The target is 3-hydroxydecanoyl-[acyl-carrier-protein] dehydratase from Pseudomonadota: MLMFDRITHISEGGGASGKGEIIAELDIKPDLWFFNCHFETDPVMPGCLGLDAMWQLIGFHLGWLGGPGRGRALGSGEVKFSGQVTPDAKLLTYRIDLRRVIQRKLYMGIGDGRMDVDGKEIYHAKSLRVGLFTSTENF

The starting design is a 69-residue minibinder: EIIILELESVDEVFEDDGIIFAELEFKDSEGETLYEWGYNKPIIEDGKIYIDSSFEYKGQRHDFRVQVN

Co-folded model of the target and the binder:
């Protein structure tokens, strides 16, 4: 399930480390599915969905570089939440800075991510790790 | 049917945020090659560094302790 509407920037050499950057956006609407599930009387976006989106963006970047196979999250380091996404928000922005990109028999990306709601940072994750795996494509 | 994996090589070893990563190459008992990411906290014994790697391949669970240095 994709947790973003569009990618607004993607590069091989951009970002804080010069190893790549990807920026994506999600338009917030009160009728988004997770507001009804989590929770009817106090709707907020679950924090885990933001993390999932950041892993998806790294996987997308690796595929954009030409990596074969499908992405799997290989964990993260520190994750901090400093705000909530409620139905009255307008826009989420995800920003990933890649610190390491491996393009050998297997592809892997490691980067740091942040999520802003209406221009204010509310979430960041260090050492988001995604590997591409090709074994299932051979069977 | 029992599938046996033998570790052939350990490459691209690095550390990030306390986790050791390695590109592992295996040969199975049917002659096929498997590449798998190994990733885990280091286990250090007498100057040697290992990571434990566990995964499912061809319907079976495989467990390895891989020396990375």
């Amino acid at each position: 399930m994709l947790m973003f509407d569009r990618i607004t920037h993607i590069s091989e050499g951009g970002g804080a480390s010069g190893k790549g950057e990807i920026i994506a956006e999600l338009d917030i609407k009160p009728d988004l599915w997770f507001f009804n599930c989590h929770f009817e009387t106090d709707p907020v976006m679950p924090g885990c969905l933001g993390l999932d989106a950041m892993w998806q963006l790294i996987g997308f970047h690796l595929g954009w570089l030409g990596g074969p196979g499908r992405g799997r999250a290989l964990g993260s380091g520190e994750v901090k939440f400093s705000g909530q996404v409620t139905p009255d928000a307008k826009l989420l922005t995800y920003r990933i800075d890649l610190r390491r990109v491996i393009q050998r028999k297997l592809y892997m990306g490691i980067g740091d991510g942040r999520m802003d709601v209406d221009g204010k940072e509310i979430y960041h994750a260090k050492s988001l790790r995604v590997g591409l795996f090709t074994s299932t494509e051979n069977f | 049917e029992i599938i046996i994996l033998e570790l052939e090589s350990v490459d691209e070893v690095f550390e990030d945020d306390g986790i050791i990563f390695a590109e592992l190459e295996f040969k199975d008992s049917e002659g096929e090659t498997l590449y798998e990411w190994g990733y885990n906290k280091p286990i250090i014994e007498d100057g040697k560094i290992y990571i434990d790697s566990s995964f499912e391949y061809k319907g079976q669970r495989h467990d390895f302790r891989v020396q990375v240095n």

The site on the target is a patch of strands and adjoining loops. It combines hydrophobic residues (L74, I102, L106, M108, I110, F133), basic residues (R99, R100, R104, K105, R129) and a C-terminal tail running from S135 to F139. The binder meets it mainly with strands 2, 3 and 4. Every target residue named here is numbered above 70, so lower numbers always belong to the binder.

All structures and outcomes below come from a structural model, so they are plausible predictions that no experiment has checked.

## Step 1: D16E

Problem: What happens when the aspartate on binder strand 2 grows by one methylene?

Solution: D16E is expected to enhance affinity. D16 forms salt bridges with target R99 and R129, touches I110 and hydrogen-bonds to S127. E16 keeps all but the R129 bridge, which passes to binder D17. Giving each arginine its own acidic partner may explain the gain. The mutation joins the working design, the best so far and the basis for the next step.

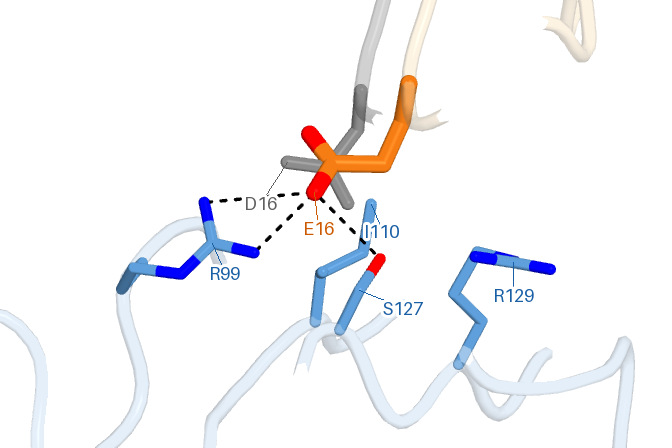
D16E beside target R99, I110, S127 and R129, with the old side chain gray, the new one orange and target residues blue. Throughout, dashed lines are the polar contacts of just the one model drawn; a bond that most other predictions lack is treated as absent in the text.

## Step 2: E16Q

Problem: Can a neutral amide of similar size replace that glutamate?

Solution: With E16Q, predicted affinity decreases sharply. The model cannot place this binder reliably, so its contacts are unknown. Glutamine cannot reproduce the salt bridge to target R99, which is a likely cause. E16 stays.

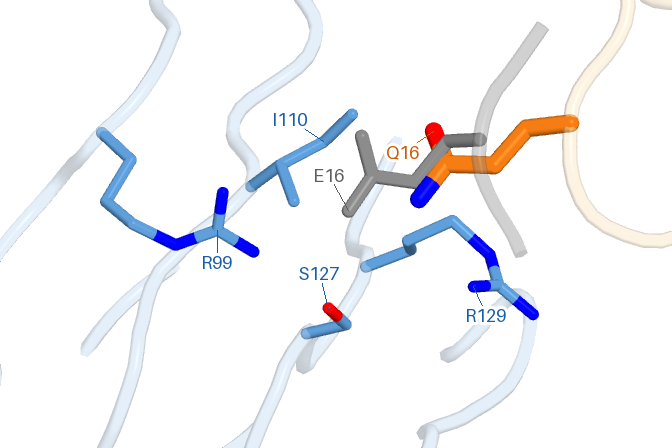
E16Q with target R99, I110, S127 and R129.

## Step 3: E23L

Problem: How does leucine compare with glutamate on strand 3, opposite the target's R104 to L106 loop?

Solution: E23L is favored by the calculation. E23 pairs with R104, hydrogen-bonds to the backbone of K105 and L106, and rests against both. L23 touches only L106, while binder W37 gains a hydrogen bond to the backbone of target L132. That bond, and avoiding the cost of stripping water from a carboxylate, may outweigh the lost contacts. L23 is carried forward.

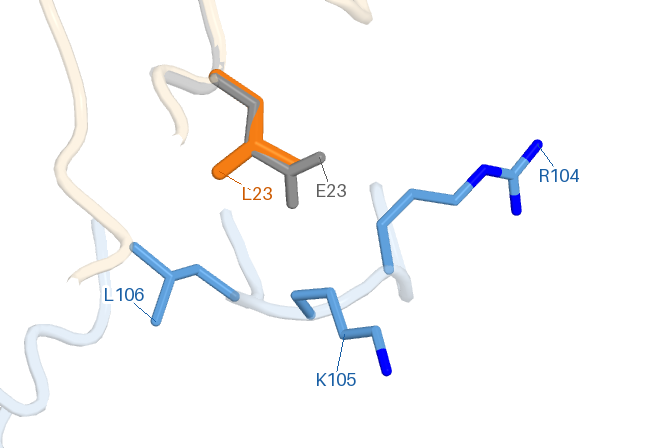
E23L with target R104, K105 and L106.

## Step 4: E12F

Problem: Does a similar swap from acidic to hydrophobic suit loop position 12?

Solution: E12F is expected to hurt considerably. Both side chains lie against target I102 and R104, but phenylalanine gives up the salt bridge to R104, and W37 loses its bond to L132. With E23 gone, R104 probably depends on E12 for its countercharge. E12 is retained.

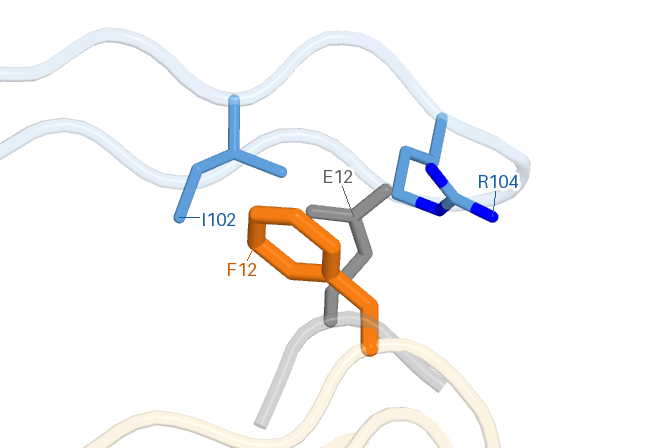
E12F with target I102 and R104.

## Step 5: D17Y

Problem: What if tyrosine replaces the loop aspartate that pairs with target R129?

Solution: D17Y leaves predicted affinity about the same. The salt bridge disappears, and the ring settles against target G77 and S127 instead. The new packing may roughly repay the loss. The working design keeps D17.

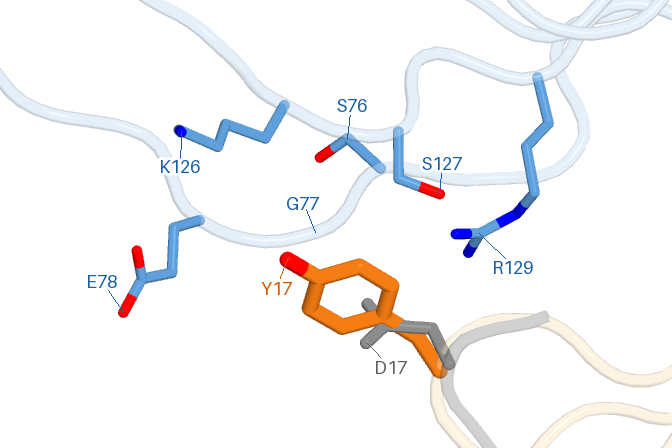
D17Y with nearby target residues, including G77, S127 and R129.

## Step 6: W37M

Problem: Can flexible methionine stand in for the tryptophan on strand 4?

Solution: W37M is far inferior by the score. W37 spans target I102, L106, Y107, M108, G131 and F133, with hydrogen bonds to the backbone of Y107 and L132. Methionine reaches only M108 and F133, and binder E12, F21 and E36 lose contacts too. The broad indole appears to seat the surrounding interface, and it stays.

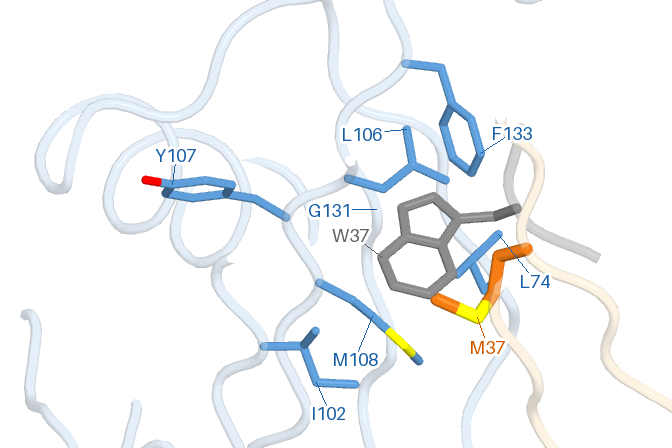
W37M amid target L74, I102, L106, Y107, M108, G131 and F133.

## Step 7: R61V

Problem: What follows from shortening the arginine on strand 7 to valine?

Solution: R61V is essentially neutral in the calculation. Arginine leans on target F139, whereas valine makes no lasting contact with the target. This contact at the tip of the tail seems to contribute little. The mutation is not adopted.

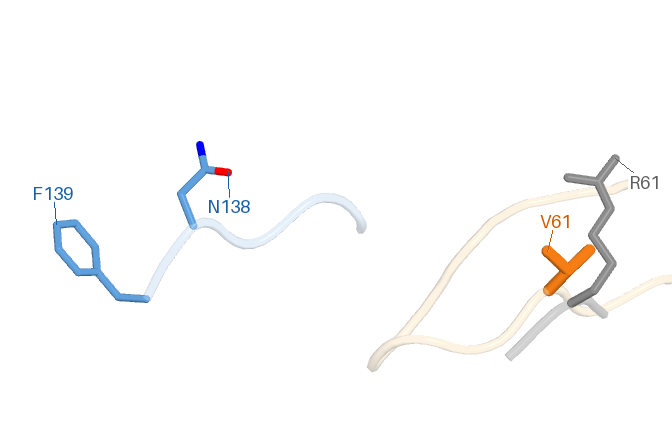
R61V with target N138 and F139.

## Step 8: Y35V

Problem: Valine is a good strand former, so how does it fare at position 35 on strand 4?

Solution: Y35V is expected to reduce affinity. Valine still touches target K105 and L106, and binder E25 even gains a salt bridge to K105. The contacts alone do not explain the decline, though tyrosine may cover this loop more fully. Y35 remains.

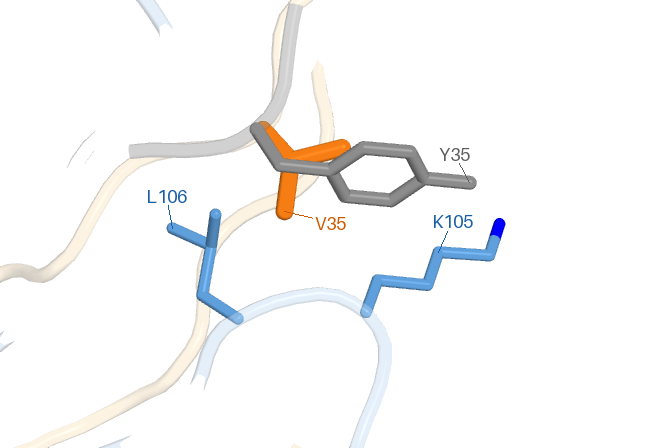
Y35V with target K105 and L106.

## Step 9: R61E

Problem: Does reversing the charge at position 61 matter?

Solution: R61E makes no appreciable difference to predicted affinity. Like valine, glutamate lets go of target F139 and finds no steady replacement. Charge here appears unimportant in this working design, which keeps R61.

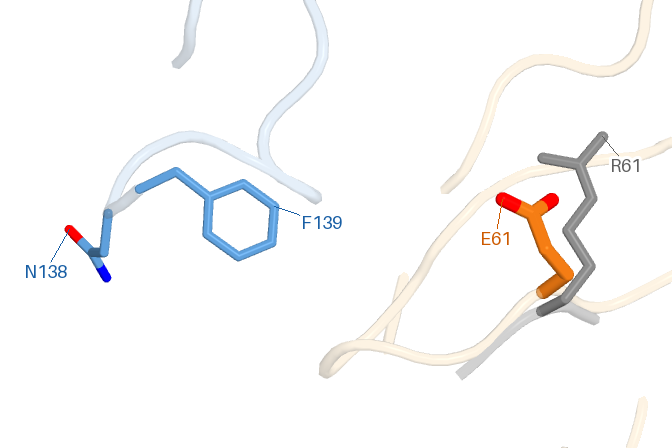
R61E with target N138 and F139.

## Step 10: F14W

Problem: What does a larger aromatic ring do at position 14 on strand 2?

Solution: F14W is strongly disfavored by the calculation. Either ring contacts target R100, I102, M108 and I110, so no lost partner accounts for the result. The bulkier indole may fit the same space less comfortably. F14 is kept.

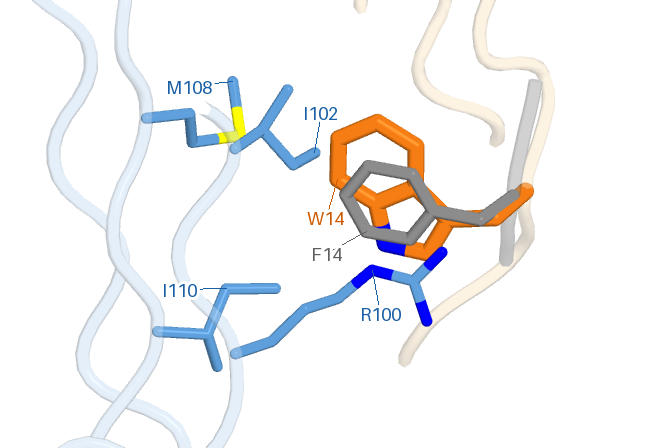
F14W with target R100, I102, M108 and I110.

## Step 11: E16Y

Problem: Can tyrosine, which offers both packing and hydrogen bonding, serve at position 16?

Solution: E16Y is expected to reduce affinity greatly. Tyrosine preserves the contact with target I110 and the hydrogen bond to S127, but loses the R99 salt bridge and the packing against R129. Together with E16Q, this points to a need for negative charge. E16 stays.

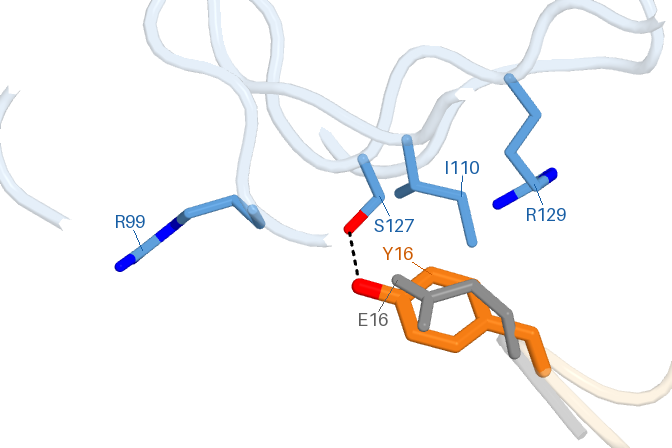
E16Y with target R99, I110, S127 and R129.

## Step 12: E56K

Problem: What is the effect of a charge reversal on strand 6, facing the target's tail?

Solution: Predicted affinity increases with E56K. E56 sits near the like charge of target E137. K56 instead lies against E137 and F139, and its backbone hydrogen-bonds to that of E137. Binder E36 shifts its hydrogen bond from S135 to T136, and both E36 and F55 now touch T136. Removing the repulsion probably lets the tail settle against the binder, although no salt bridge forms. K56 enters the working design.

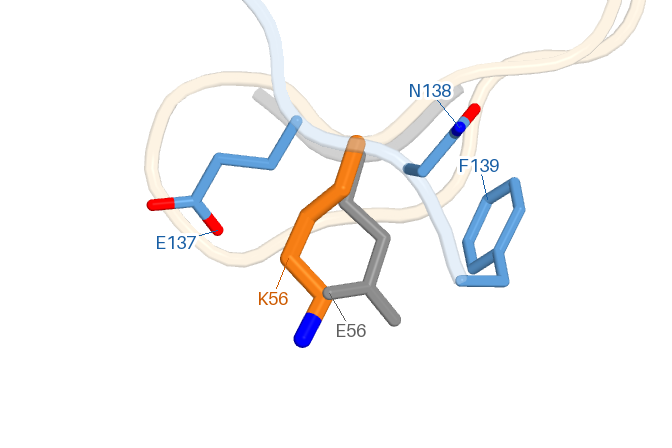
E56K with target E137, N138 and F139.

## Step 13: L34R

Problem: How does another positive charge near the tail fare, this time on strand 4?

Solution: L34R is expected to hurt. Leucine only grazes target S135 and T136. Arginine forms a salt bridge to E137, and binder K58 and G59 add backbone hydrogen bonds to it, but E36 and F55 lose their hold on T136. The tail seems to be drawn into a less favorable arrangement, so L34 remains.

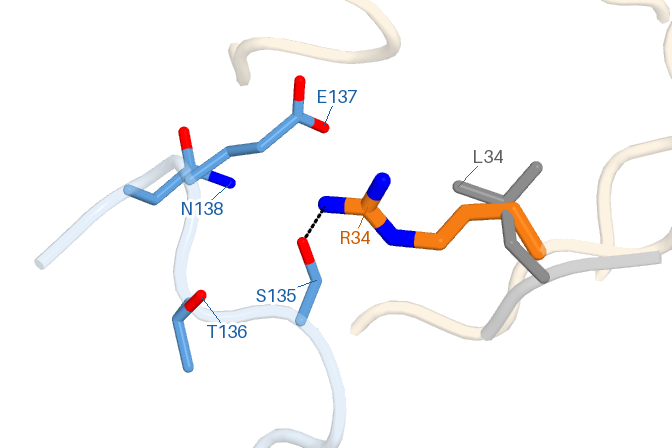
L34R with target S135, T136, E137 and N138.

## Step 14: F55V

Problem: What if the phenylalanine on strand 6 shrinks to valine?

Solution: F55V causes a large decrease in predicted affinity. F55 rests on target T136, while valine has no stable target contact. E36 also parts from T136, and K56 loses its backbone bond to E137, though E16 gains contact with R129. The ring likely supports the whole tail arrangement and is retained.

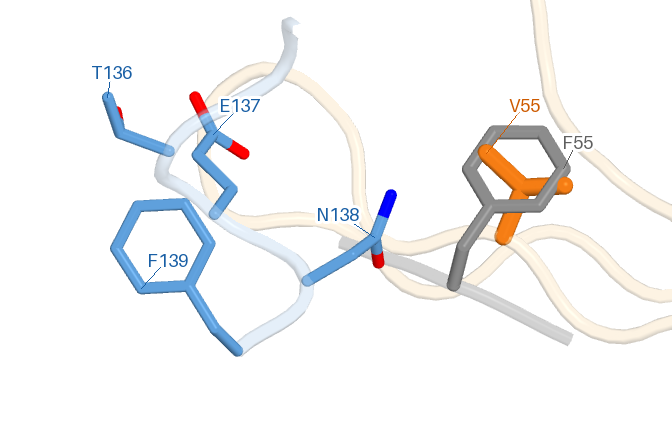
F55V with target T136, E137, N138 and F139.

## Step 15: E16Q

Problem: With K56 in place, how does glutamine fare at position 16?

Solution: E16Q is again far inferior by the score. This time its contacts can be read: glutamine touches target I110 and hydrogen-bonds to S127, but lacks the R99 salt bridge and the packing against S127. Binder Y57 also loses contact with T136. The missing charge remains the simplest explanation, and E16 stays.

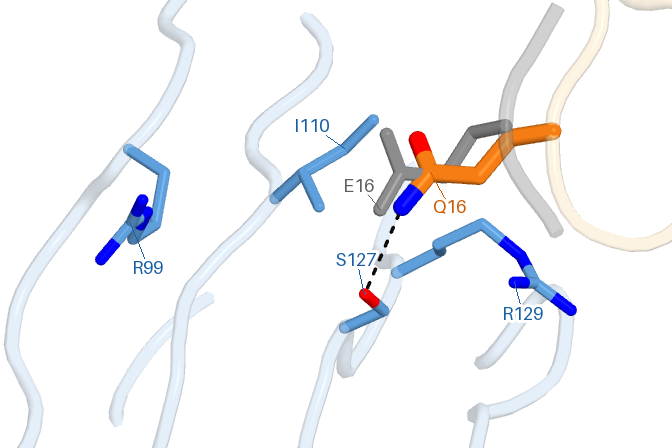
E16Q with target R99, I110, S127 and R129.

## Step 16: E36K

Problem: What does a change from glutamate to lysine do at position 36 on strand 4?

Solution: E36K is expected to hurt badly. E36 lies against target F133 and T136 and hydrogen-bonds to T136, whereas lysine merely brushes L106 and F133. The W37 bond to L132, the F55 contact with T136 and the K56 bond to E137 all vanish. Glutamate's side chain can accept a hydrogen bond and lysine's cannot, which may be why the tail's contacts unravel. E36 is kept.

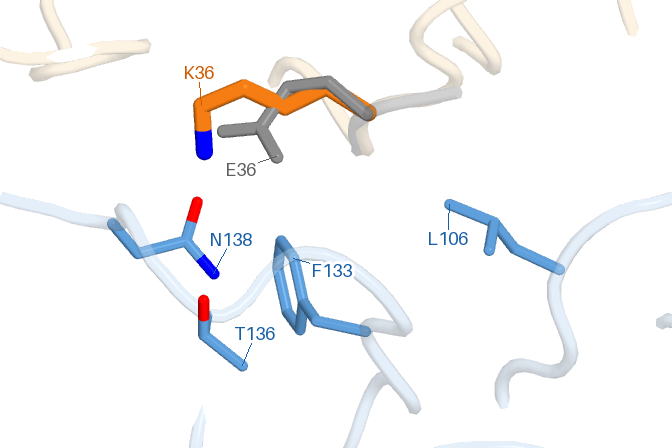
E36K with target L106, F133, T136 and N138.

## Step 17: D17Y

Problem: How does tyrosine at position 17 fare now that the working design carries K56?

Solution: Here D17Y is strongly disfavored by the calculation. The R129 salt bridge is lost as before, but the tyrosine now touches target L74 and hydrogen-bonds to the backbone of A73. These partners differ from those in step 5, suggesting that the binder has shifted. A mutation that is neutral in one design can be costly in another. D17 remains.

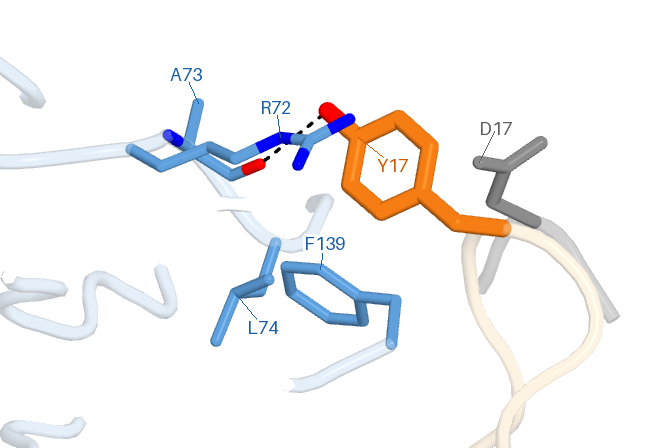
D17Y, with the old binder laid onto the new pose, beside target R72, A73, L74 and F139.

## Step 18: R61Y

Problem: Does an aromatic ring at position 61 suit nearby target F139?

Solution: R61Y is expected to reduce affinity. Tyrosine loses arginine's contact with F139, and binder E36 and F55 separate from T136. Valine and glutamate give up F139 without penalty, so the disturbance at T136 is the likelier cause, although those steps precede K56. R61 stays.

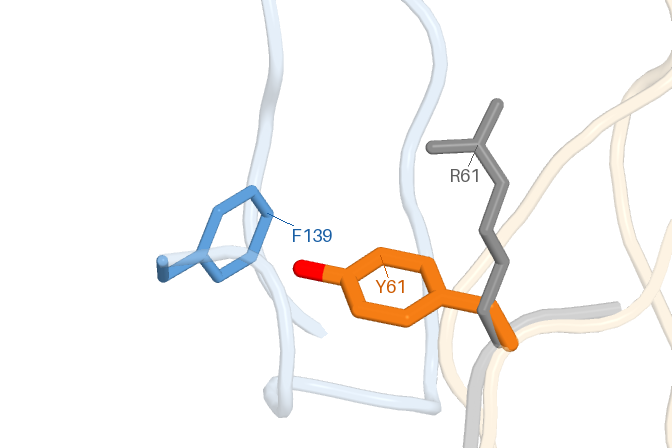
R61Y with target F139.

## Step 19: Y35M

Problem: Can methionine, which is longer than valine, replace the tyrosine at position 35?

Solution: Predicted affinity decreases steeply with Y35M. Methionine still meets target K105 and L106, but E36 and F55 lose T136, while G59 gains a backbone hydrogen bond to E137. Both replacements at this position keep the same partners yet fare worse, hinting that the ring's shape matters. Y35 is retained.

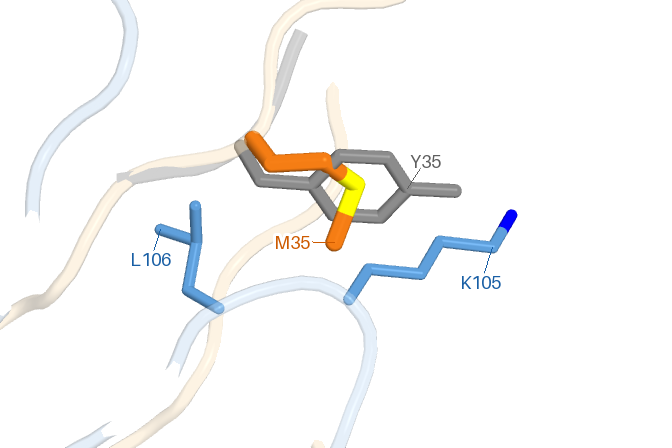
Y35M with target K105 and L106.

## What this target wants

The best design carries D16E, E23L and E56K, is far superior to the start by the score, and has a confidently predicted interface: EIIILELESVDEVFEEDGIIFALLEFKDSEGETLYEWGYNKPIIEDGKIYIDSSFKYKGQRHDFRVQVN

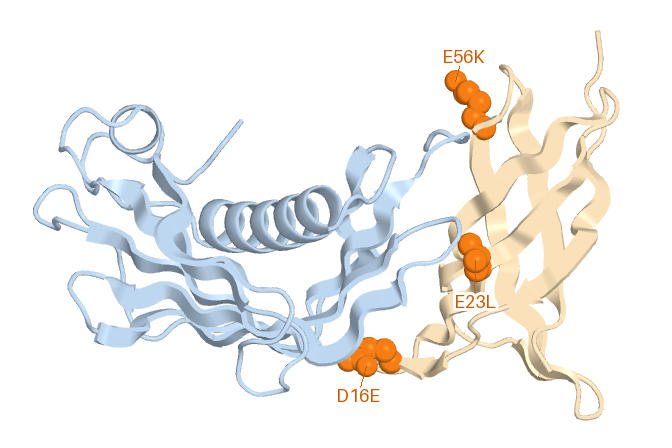
The final complex, with the target pale blue, the binder pale orange and the side chains that differ from the start as orange spheres.

The predictions favor an aromatic center on the binder. Tryptophan at 37 and phenylalanine at 14 cover the target's hydrophobic patch around I102 and M108, joined by the untested F21. Tyrosine at 35 and leucine at 23 suit the loop around target L106.

Around that center, they favor acidic partners for the target's arginines: E12 for R104, E16 for R99 and D17 for R129. Along the tail, they favor E36 and F55 against T136, and lysine over glutamate at 56, beside E137. Position 61 appears more tolerant, provided the T136 contacts survive.

The changes to avoid, according to the model, are removing the charge at 12, 16 or 17, enlarging F14, replacing the rings at 35, 37 or 55 with smaller side chains, and giving up the hold on target T136, even in exchange for new bonds to E137.